Side-chain swaps in a minibinder against a DUF3237 domain-containing protein

The target was a DUF3237 domain-containing protein: MAFQLELRPTPPLQLTPECLVHTGIARLFVTGMLVQGSGAPPEQFGFFIPTATPLPVTATEPQLLAEAHLMTGIATSTSGNFPFGVEHVQAAYLPDPRGGTDRWLYLSGAAHVGREIRLGYRVTVVSM

The starting binder was an 83-residue minibinder: KPPLTAKQKAVSANFEKQKPKKLKGKEFKDYYVSDNEDFDITYLLAEYKDKDGNELEALFAADKDGDIELIQLTFFGDDGFDQ

The two are predicted to dock like this:
Amino acid sequence: MAFQLELRPTPPLQLTPECLVHTGIARLFVTGMLVQGSGAPPEQFGFFIPTATPLPVTATEPQLLAEAHLMTGIATSTSGNFPFGVEHVQAAYLPDPRGGTDRWLYLSGAAHVGREIRLGYRVTVVSM
Amino acid sequence: KPPLTAKQKAVSANFEKQKPKKLKGKEFKDYYVSDNEDFDITYLLAEYKDKDGNELEALFAADKDGDIELIQLTFFGDDGFDQ
């Protein structure tokens, strides 16, 4: 991972007993030497959704809809023509890094970050 | 509680040695170490509180040599990025 992640989740929205929407802001930024130039391909990113409840290994996986949108970006130069963006956004359950056998909701994608971007994320979880 | 594996102990020691326990202006509370066998990654989750009592979580990943990297920092209770 070439950049760091800061997350500021908002309280999730329980739309129905079966449908929960996780939202928040993700700040992706580079603190050291840039690996990615203005013409470089987008770089992979991912983070665990902090408001999500761990899913037991025995539970049926819910249906997921992952969304992210660009809110702002800061280039490495004053040109201002950096192609900030995010693509290939998806969600999945991965092993929970906090321990145990449960899985934790993970959002991933590819991004043109420059020095920094801020993304609004939304992961809709529909349980059966 | 099962004892830490050798890798987990090494990662814990590197965390203590590298002093990533301190985030500027935050109170360190505790940390936990676990493994992801599918990716041969050891994770360390560190818990902090800010001066207002809001929780923060810092997730680190370690490679097979035990070098750690902060991969995700979560601010609970903050209402924006521009403080």

All structures and effects on binding described here were computed predictions, and none was measured.

The first variant put tyrosine in place of the binder's Leu45, Leu73 and Phe81, and glutamine in place of Asp82. These swaps were predicted to render it far less sticky toward the target than the parent, meaning the best design so far, here the starting one. In the parent, Leu45 lay against target Arg98, Leu73 paired with a target strand, Phe81 covered a patch around target Ile25, and Asp82 formed a salt bridge with target Arg118. Glutamine removed that charge, but the variant had no reliable binding position, so the loss could not be traced.

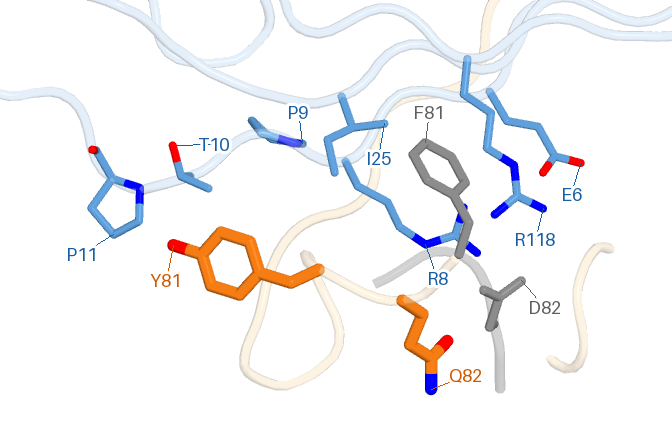
Tyrosine in place of Phe81 and glutamine in place of Asp82, overlaid on the parent's pose, with old side chains gray, new ones orange and target residues, including Arg8, Ile25 and Arg118, blue. In every panel, a dashed line is a polar contact in that particular model; some don't hold up in repeat predictions, and the text doesn't count them.

After swapping in glutamate for Asp38, methionine for Ile71, arginine for Gln72 and tyrosine for Leu73, the binder showed a large loss in predicted affinity. Gln72, on its fourth strand, had nestled against target Leu7, Phe47 and Phe48 and hydrogen-bonded to the Phe48 backbone. A long, charged arginine may suit that greasy site poorly, though the modelled complex was too uncertain to confirm it.

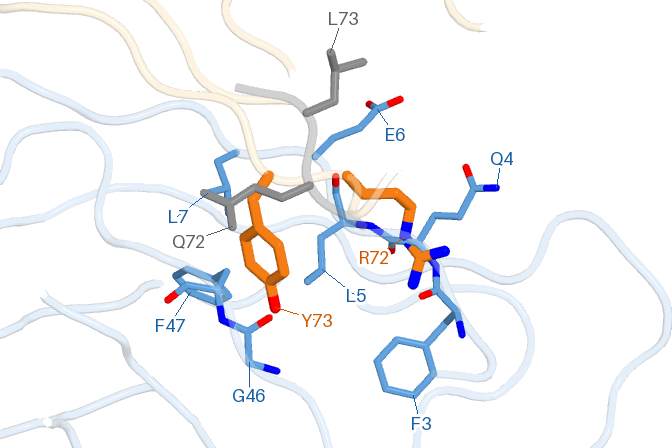
Arginine in place of Gln72 and tyrosine in place of Leu73, overlaid on the parent's pose beside target Leu5, Glu6, Leu7 and Phe47.

With glutamate in place of Asn14, aspartate in place of Leu70, valine in place of Ile71 and asparagine in place of Asp82, the computed interaction was severely undermined. Asn14 and Leu70 had made no lasting contact, and Ile71 only grazed target Leu5. Neutralizing Asp82 opposite target Arg118 could have hurt, as could putting aspartate, a poor strand former, into the fourth strand. No dependable structure emerged to decide between them.

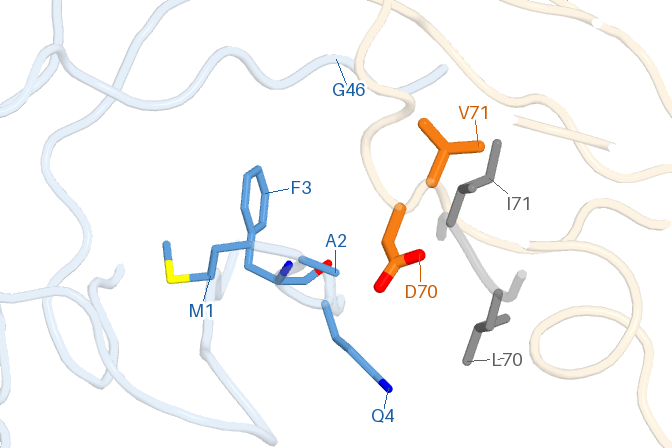
Valine in place of Ile71 and aspartate in place of Leu70, near target Met1, Phe3 and Gln4.

The binder with aspartate in place of Asn36 and valine in place of Ile71 was predicted to underperform the parent by a wide margin. Asn36, on the first strand, had rested on target Pro95, while Ile71 was peripheral. The variant could not be placed with confidence, and these modest contacts did not explain so large a drop.

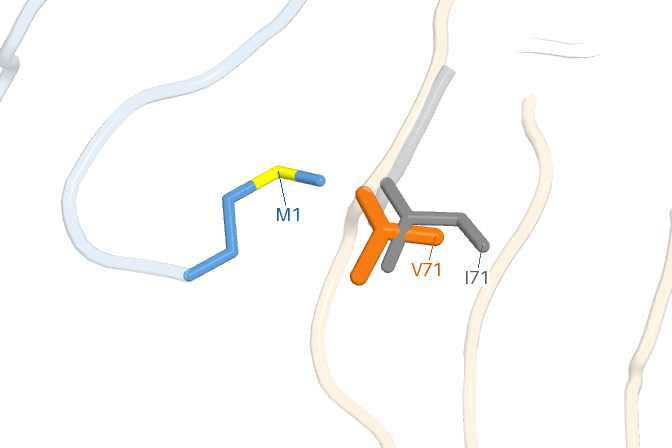
Valine in place of Ile71, overlaid on the parent's pose near target Met1.

Carrying phenylalanine in place of Glu69 and methionine in place of Gln72, the binder was greatly impaired in predicted binding. Glu69 had no regular partner on the target. Methionine could in principle pack where Gln72 did, but it lacks the amide for a hydrogen bond to the backbone of target Phe48. That was only a possible cause, since the swaps came together and the docking was uncertain.

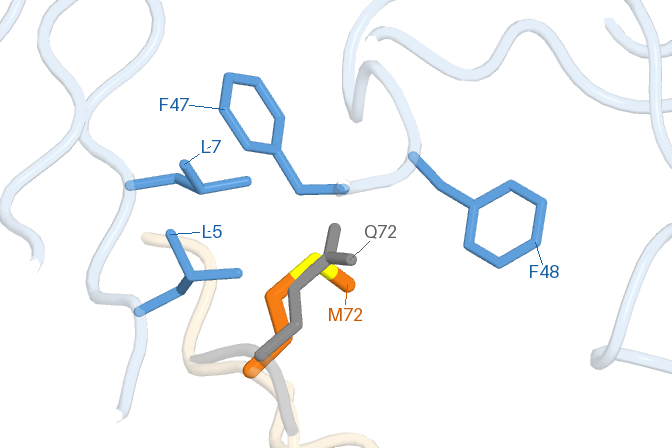
Methionine in place of Gln72, overlaid on the parent's pose among target Leu5, Leu7, Phe47 and Phe48.

Isoleucine in place of Thr74 and tyrosine in place of Phe81 rendered the binder much less sticky in the prediction. Thr74 had fitted against target Leu7, Pro9 and Pro50, while Phe81 reached from a loop to target Glu6, Arg8, Ile25, Ala26, Arg27 and Arg118. Extra bulk at the first site or a hydroxyl at the second may have fitted badly, but there was no trustworthy complex to inspect.

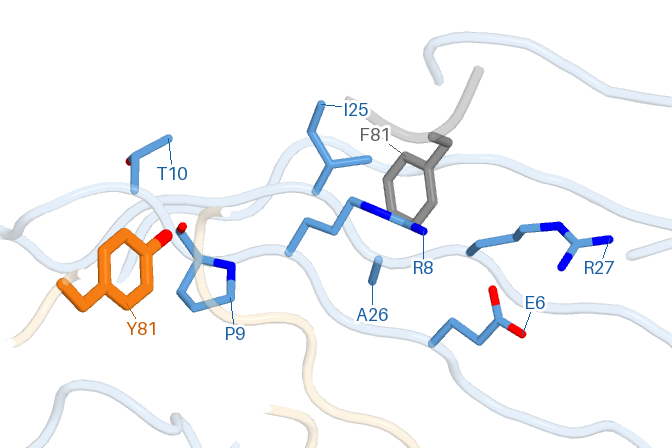
Tyrosine in place of Phe81, overlaid on the parent's pose near target Glu6, Arg8, Ile25 and Arg27.

After receiving glutamate in place of Lys17, valine in place of Ile71 and isoleucine in place of both Leu45 and Thr74, the binder showed a steep fall in computed affinity. Lys17, in the helix, had not engaged the target. The isoleucines reshaped side chains that had met target Arg98 and the surface around target Pro9. The binding position was unresolved, although a second loss involving Ile74 cast some suspicion on that swap.

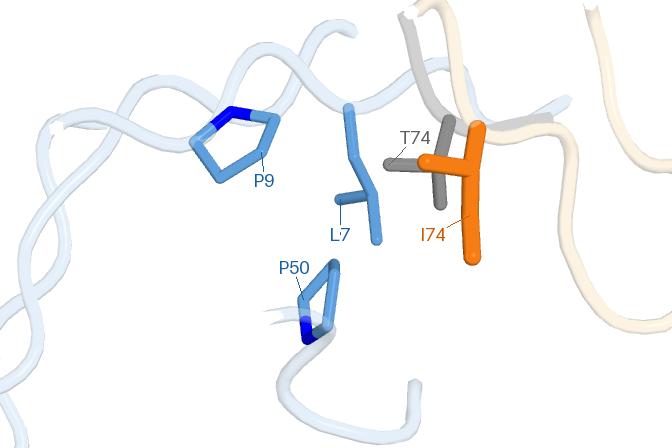
Isoleucine in place of Thr74, beside target Leu7, Pro9 and Pro50.

Due to valine in place of Ser34, histidine in place of Leu73 and valine in place of Thr74, the modelled interaction was badly undermined. Ser34 had hydrogen-bonded to the backbone of target Pro97, which a valine side chain cannot do. Leu73 had made backbone hydrogen bonds with target Leu5 and Leu7, and histidine may support that strand pairing less well. Without a settled pose, both ideas remained inferences.

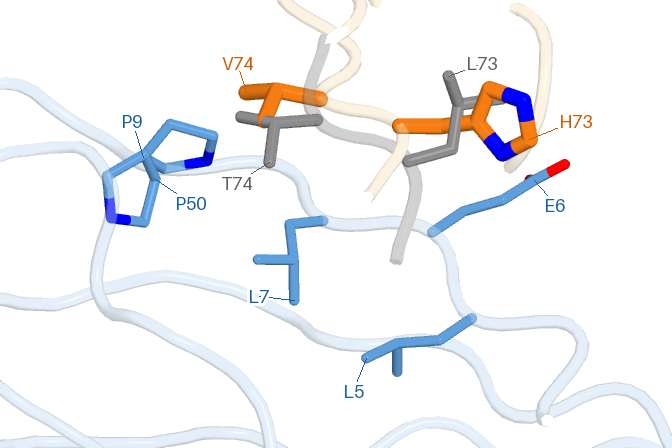
Histidine in place of Leu73 and valine in place of Thr74, beside target Leu5, Glu6, Leu7, Pro9 and Pro50.

The binder with valine in place of Ile71 and glutamate in place of Asp82 was predicted to roughly match the parent. Val71 brushed target Leu5 as isoleucine had. The longer Glu82 kept the salt bridge to target Arg118 and added one to Arg27, but it also approached the like charge of target Glu6, and packing elsewhere on target Pro95, Phe48 and Arg27 was lost. Gains and costs may have cancelled, and the starting design remained the parent.

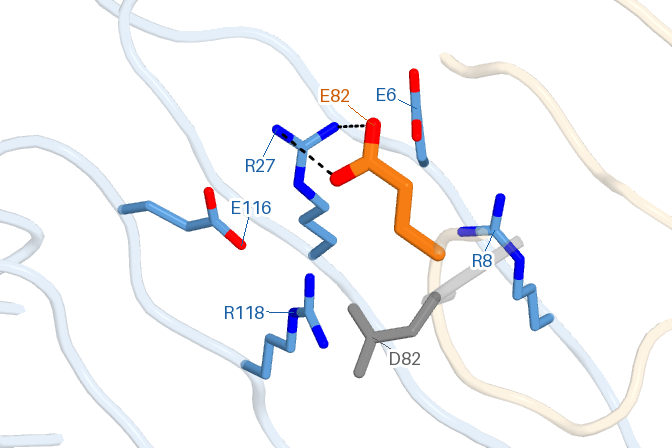
Glutamate in place of Asp82, near target Glu6, Arg27 and Arg118.

Carrying asparagine in place of Leu70, histidine in place of Leu73 and glutamate in place of Gly80, the binder was impaired in computed binding. Leu73 had leaned on target Glu6, and Gly80 had only skimmed target Arg8. More polar residues in the fourth strand, or a less flexible loop, might have disturbed the pairing edge, but the variant's placement was too doubtful to tell.

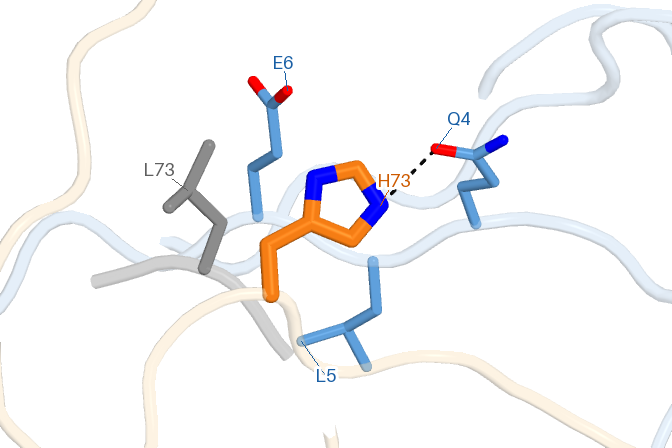
Histidine in place of Leu73, beside target Gln4, Leu5 and Glu6.

Isoleucine in place of Ser12, glutamate in place of Gln18 and tryptophan in place of Phe81 were predicted to render the binder stickier. Neither helix position, 12 or 18, held a contact before or after. Trp81 lay on target Ile25 and Arg118, a narrower set of partners than phenylalanine had. Binder Lys22 gained a salt bridge to target Glu6, though near the like charge of Arg27, and binder Asn36 eased off target Pro95. The broad indole ring and the new ion pair may have helped, but no swap was tested alone. This variant became the parent.

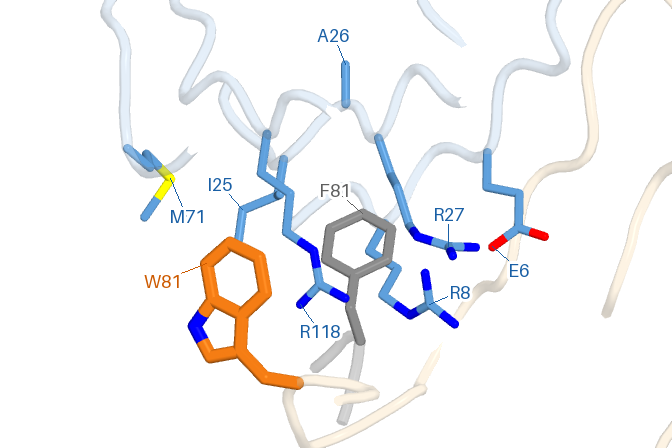
Tryptophan in place of Phe81, among target Glu6, Arg8, Ile25, Arg27 and Arg118.

After taking tyrosine in place of Lys19 and valine in place of Ile71, the binder showed a large gain in predicted affinity. Lys19, in a loop, had lacked a steady partner, whereas tyrosine hydrogen-bonded to target Gln4. Val71 stayed marginal. Elsewhere, binder Tyr43 met target Phe48, Glu57 formed a salt bridge with target Arg98, and Trp81 gained a backbone hydrogen bond with target Arg27, while Phe75 left target Arg8. Tyrosine's reach plausibly extended the hold along the target strand, although its share was not isolated. Both swaps were carried forward.

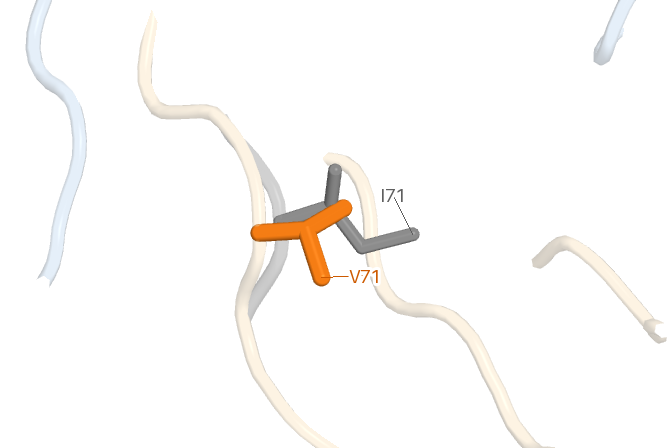
Valine in place of Ile71, with no target residue near enough to be drawn.

With aspartate in place of Asn36, methionine in place of Leu45, leucine in place of Ala46 and asparagine in place of Asp50, the computed interaction was reinforced. On the second strand, Met45 kept leucine's contact with target Arg98 and also reached Trp104, an aromatic partner that may suit a flexible, sulfur-bearing chain. Positions 46 and 50 stayed out of contact, and the contacts just gained by Tyr43, Glu57 and Trp81 disappeared. Asp36 hardly met target Pro95. It now sat alongside Val71, the pairing that had fared so poorly in the starting design, which suggested that its effect depended on the surrounding sequence. All four swaps passed into the new parent.

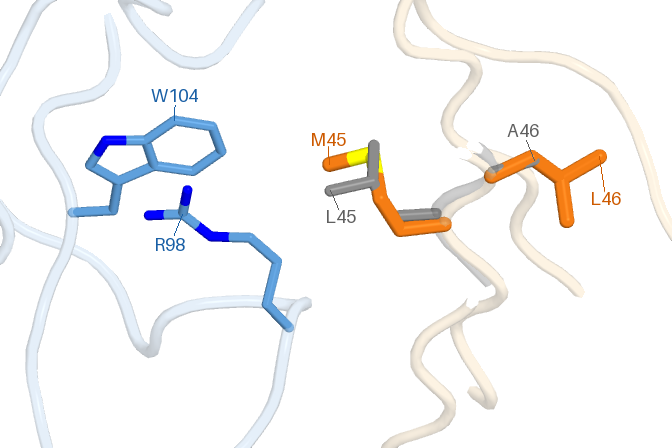
Methionine in place of Leu45 and leucine in place of Ala46, near target Arg98 and Trp104.

The binder with glutamate in place of Lys22, isoleucine in place of Thr74, leucine in place of Phe76 and phenylalanine in place of Trp81 was expected to fall far short of the parent. Glutamate reversed the charge that had paired with target Glu6. Leucine removed a ring from target Pro9 and Pro50, and phenylalanine shrank one that by now spanned target Glu6, Leu7, Arg8, Ile25 and Arg27. Any of these, or the bulkier Ile74, could have contributed, and no reliable complex was obtained.

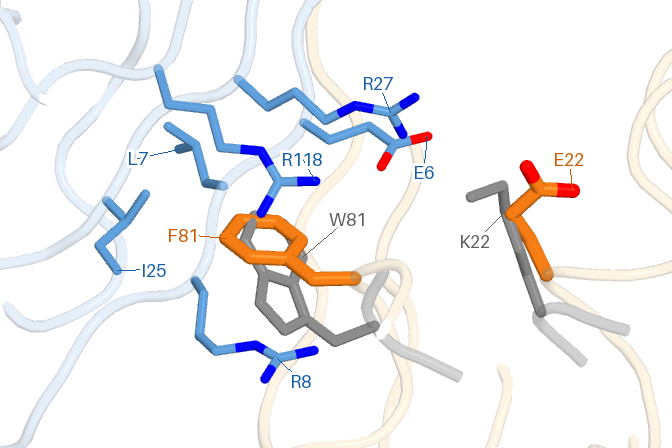
Phenylalanine in place of Trp81 and glutamate in place of Lys22, near target Glu6, Arg8, Ile25 and Arg27.

Carrying asparagine in place of Lys22, valine in place of Phe76 and threonine in place of Asp78, the binder was heavily impaired in modelled binding. The salt bridges from Lys22 to target Glu6 and from Asp78 to target Arg8 both vanished, and the small Val76 scarcely reached target Pro9. Hydrogen bonds from Tyr19 to target Gln4 and from Gly77 to target Arg8 went too, and Trp81 traded target Glu6 for Thr10. New contacts from Phe75 and Gly80 to target Arg8 apparently could not make up the difference.

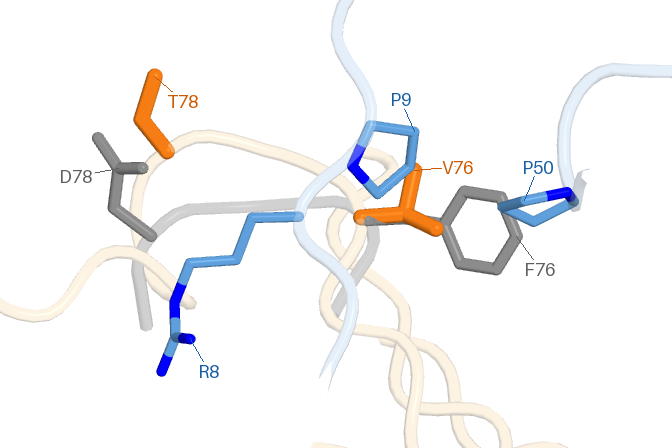
Valine in place of Phe76 and threonine in place of Asp78, beside target Arg8, Pro9 and Pro50.

Isoleucine in place of Lys22, leucine in place of Thr74 and valine in place of both Gln72 and Trp81 were predicted to leave the binder far less sticky. Together they removed the charge facing target Glu6, the amide bonded to target Phe48 and the ring over target Ile25, and they enlarged position 74. The variant found no convincing position, so hydrophobic side chains alone seemed a poor substitute for those specific matches.

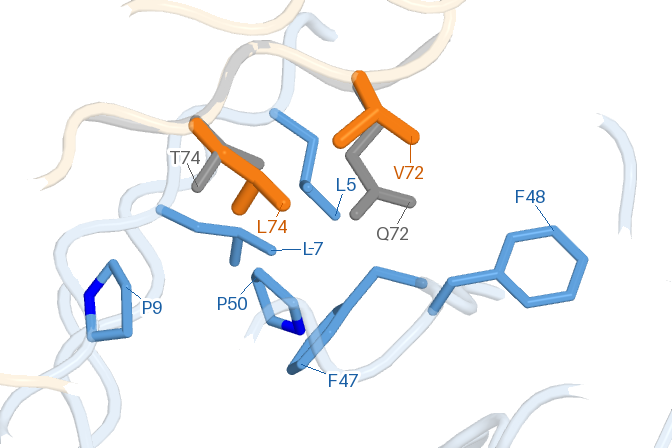
Valine in place of Gln72 and leucine in place of Thr74, overlaid on the parent's pose near target Leu7, Pro9, Phe47, Phe48 and Pro50.

The best design overall was the thirteenth variant, predicted to bind far better than the start and with a confidently modelled interface. It carried Ile12, Glu18, Tyr19, Asp36, Met45, Leu46, Asn50, Val71 and Trp81.

Its sequence was: KPPLTAKQKAVIANFEKEYPKKLKGKEFKDYYVSDDEDFDITYLMLEYKNKDGNELEALFAADKDGDIELVQLTFFGDDGWDQ

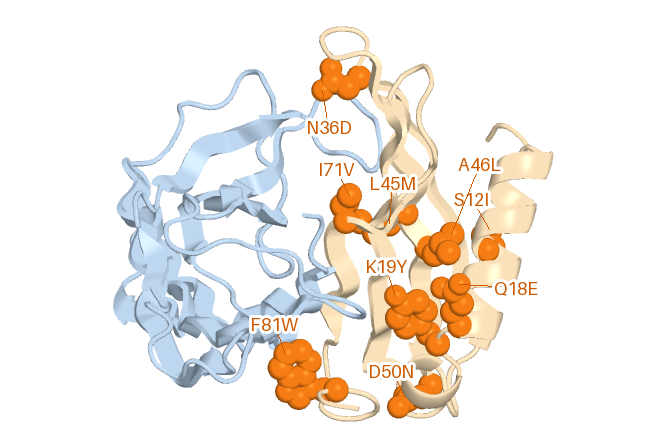
The whole final complex, with the target pale blue, the binder pale orange and the side chains that differ from the start as orange spheres.

Against this target, the predictions favored a binder strand that paired with target Leu5 and Leu7 through the backbones of Leu73 and Phe75. Along that edge they favored glutamine at 72 to bond with the backbone of target Phe48, and a small threonine at 74 and an aromatic ring at 76 against target Pro9 and Pro50. The best designs put a large aromatic, tryptophan, at 81 over target Ile25. Binder Ser34, Tyr43 and Leu59 held the target loop at Pro97, and a flexible methionine at 45 reached target Arg98 and Trp104. Around the rim, the favored polar partners were Tyr19 for target Gln4, Lys22 for target Glu6, Asp78 for target Arg8 and an acid at 82 for target Arg118.

The predictions disfavored variants that replaced Gln72, Leu73 or Thr74, removed the ring at 76, put tyrosine or valine at 81, or gave up the rim's salt bridges. Each of those swaps came with others, so these cautions rested on combinations and did not establish the cost of any one change.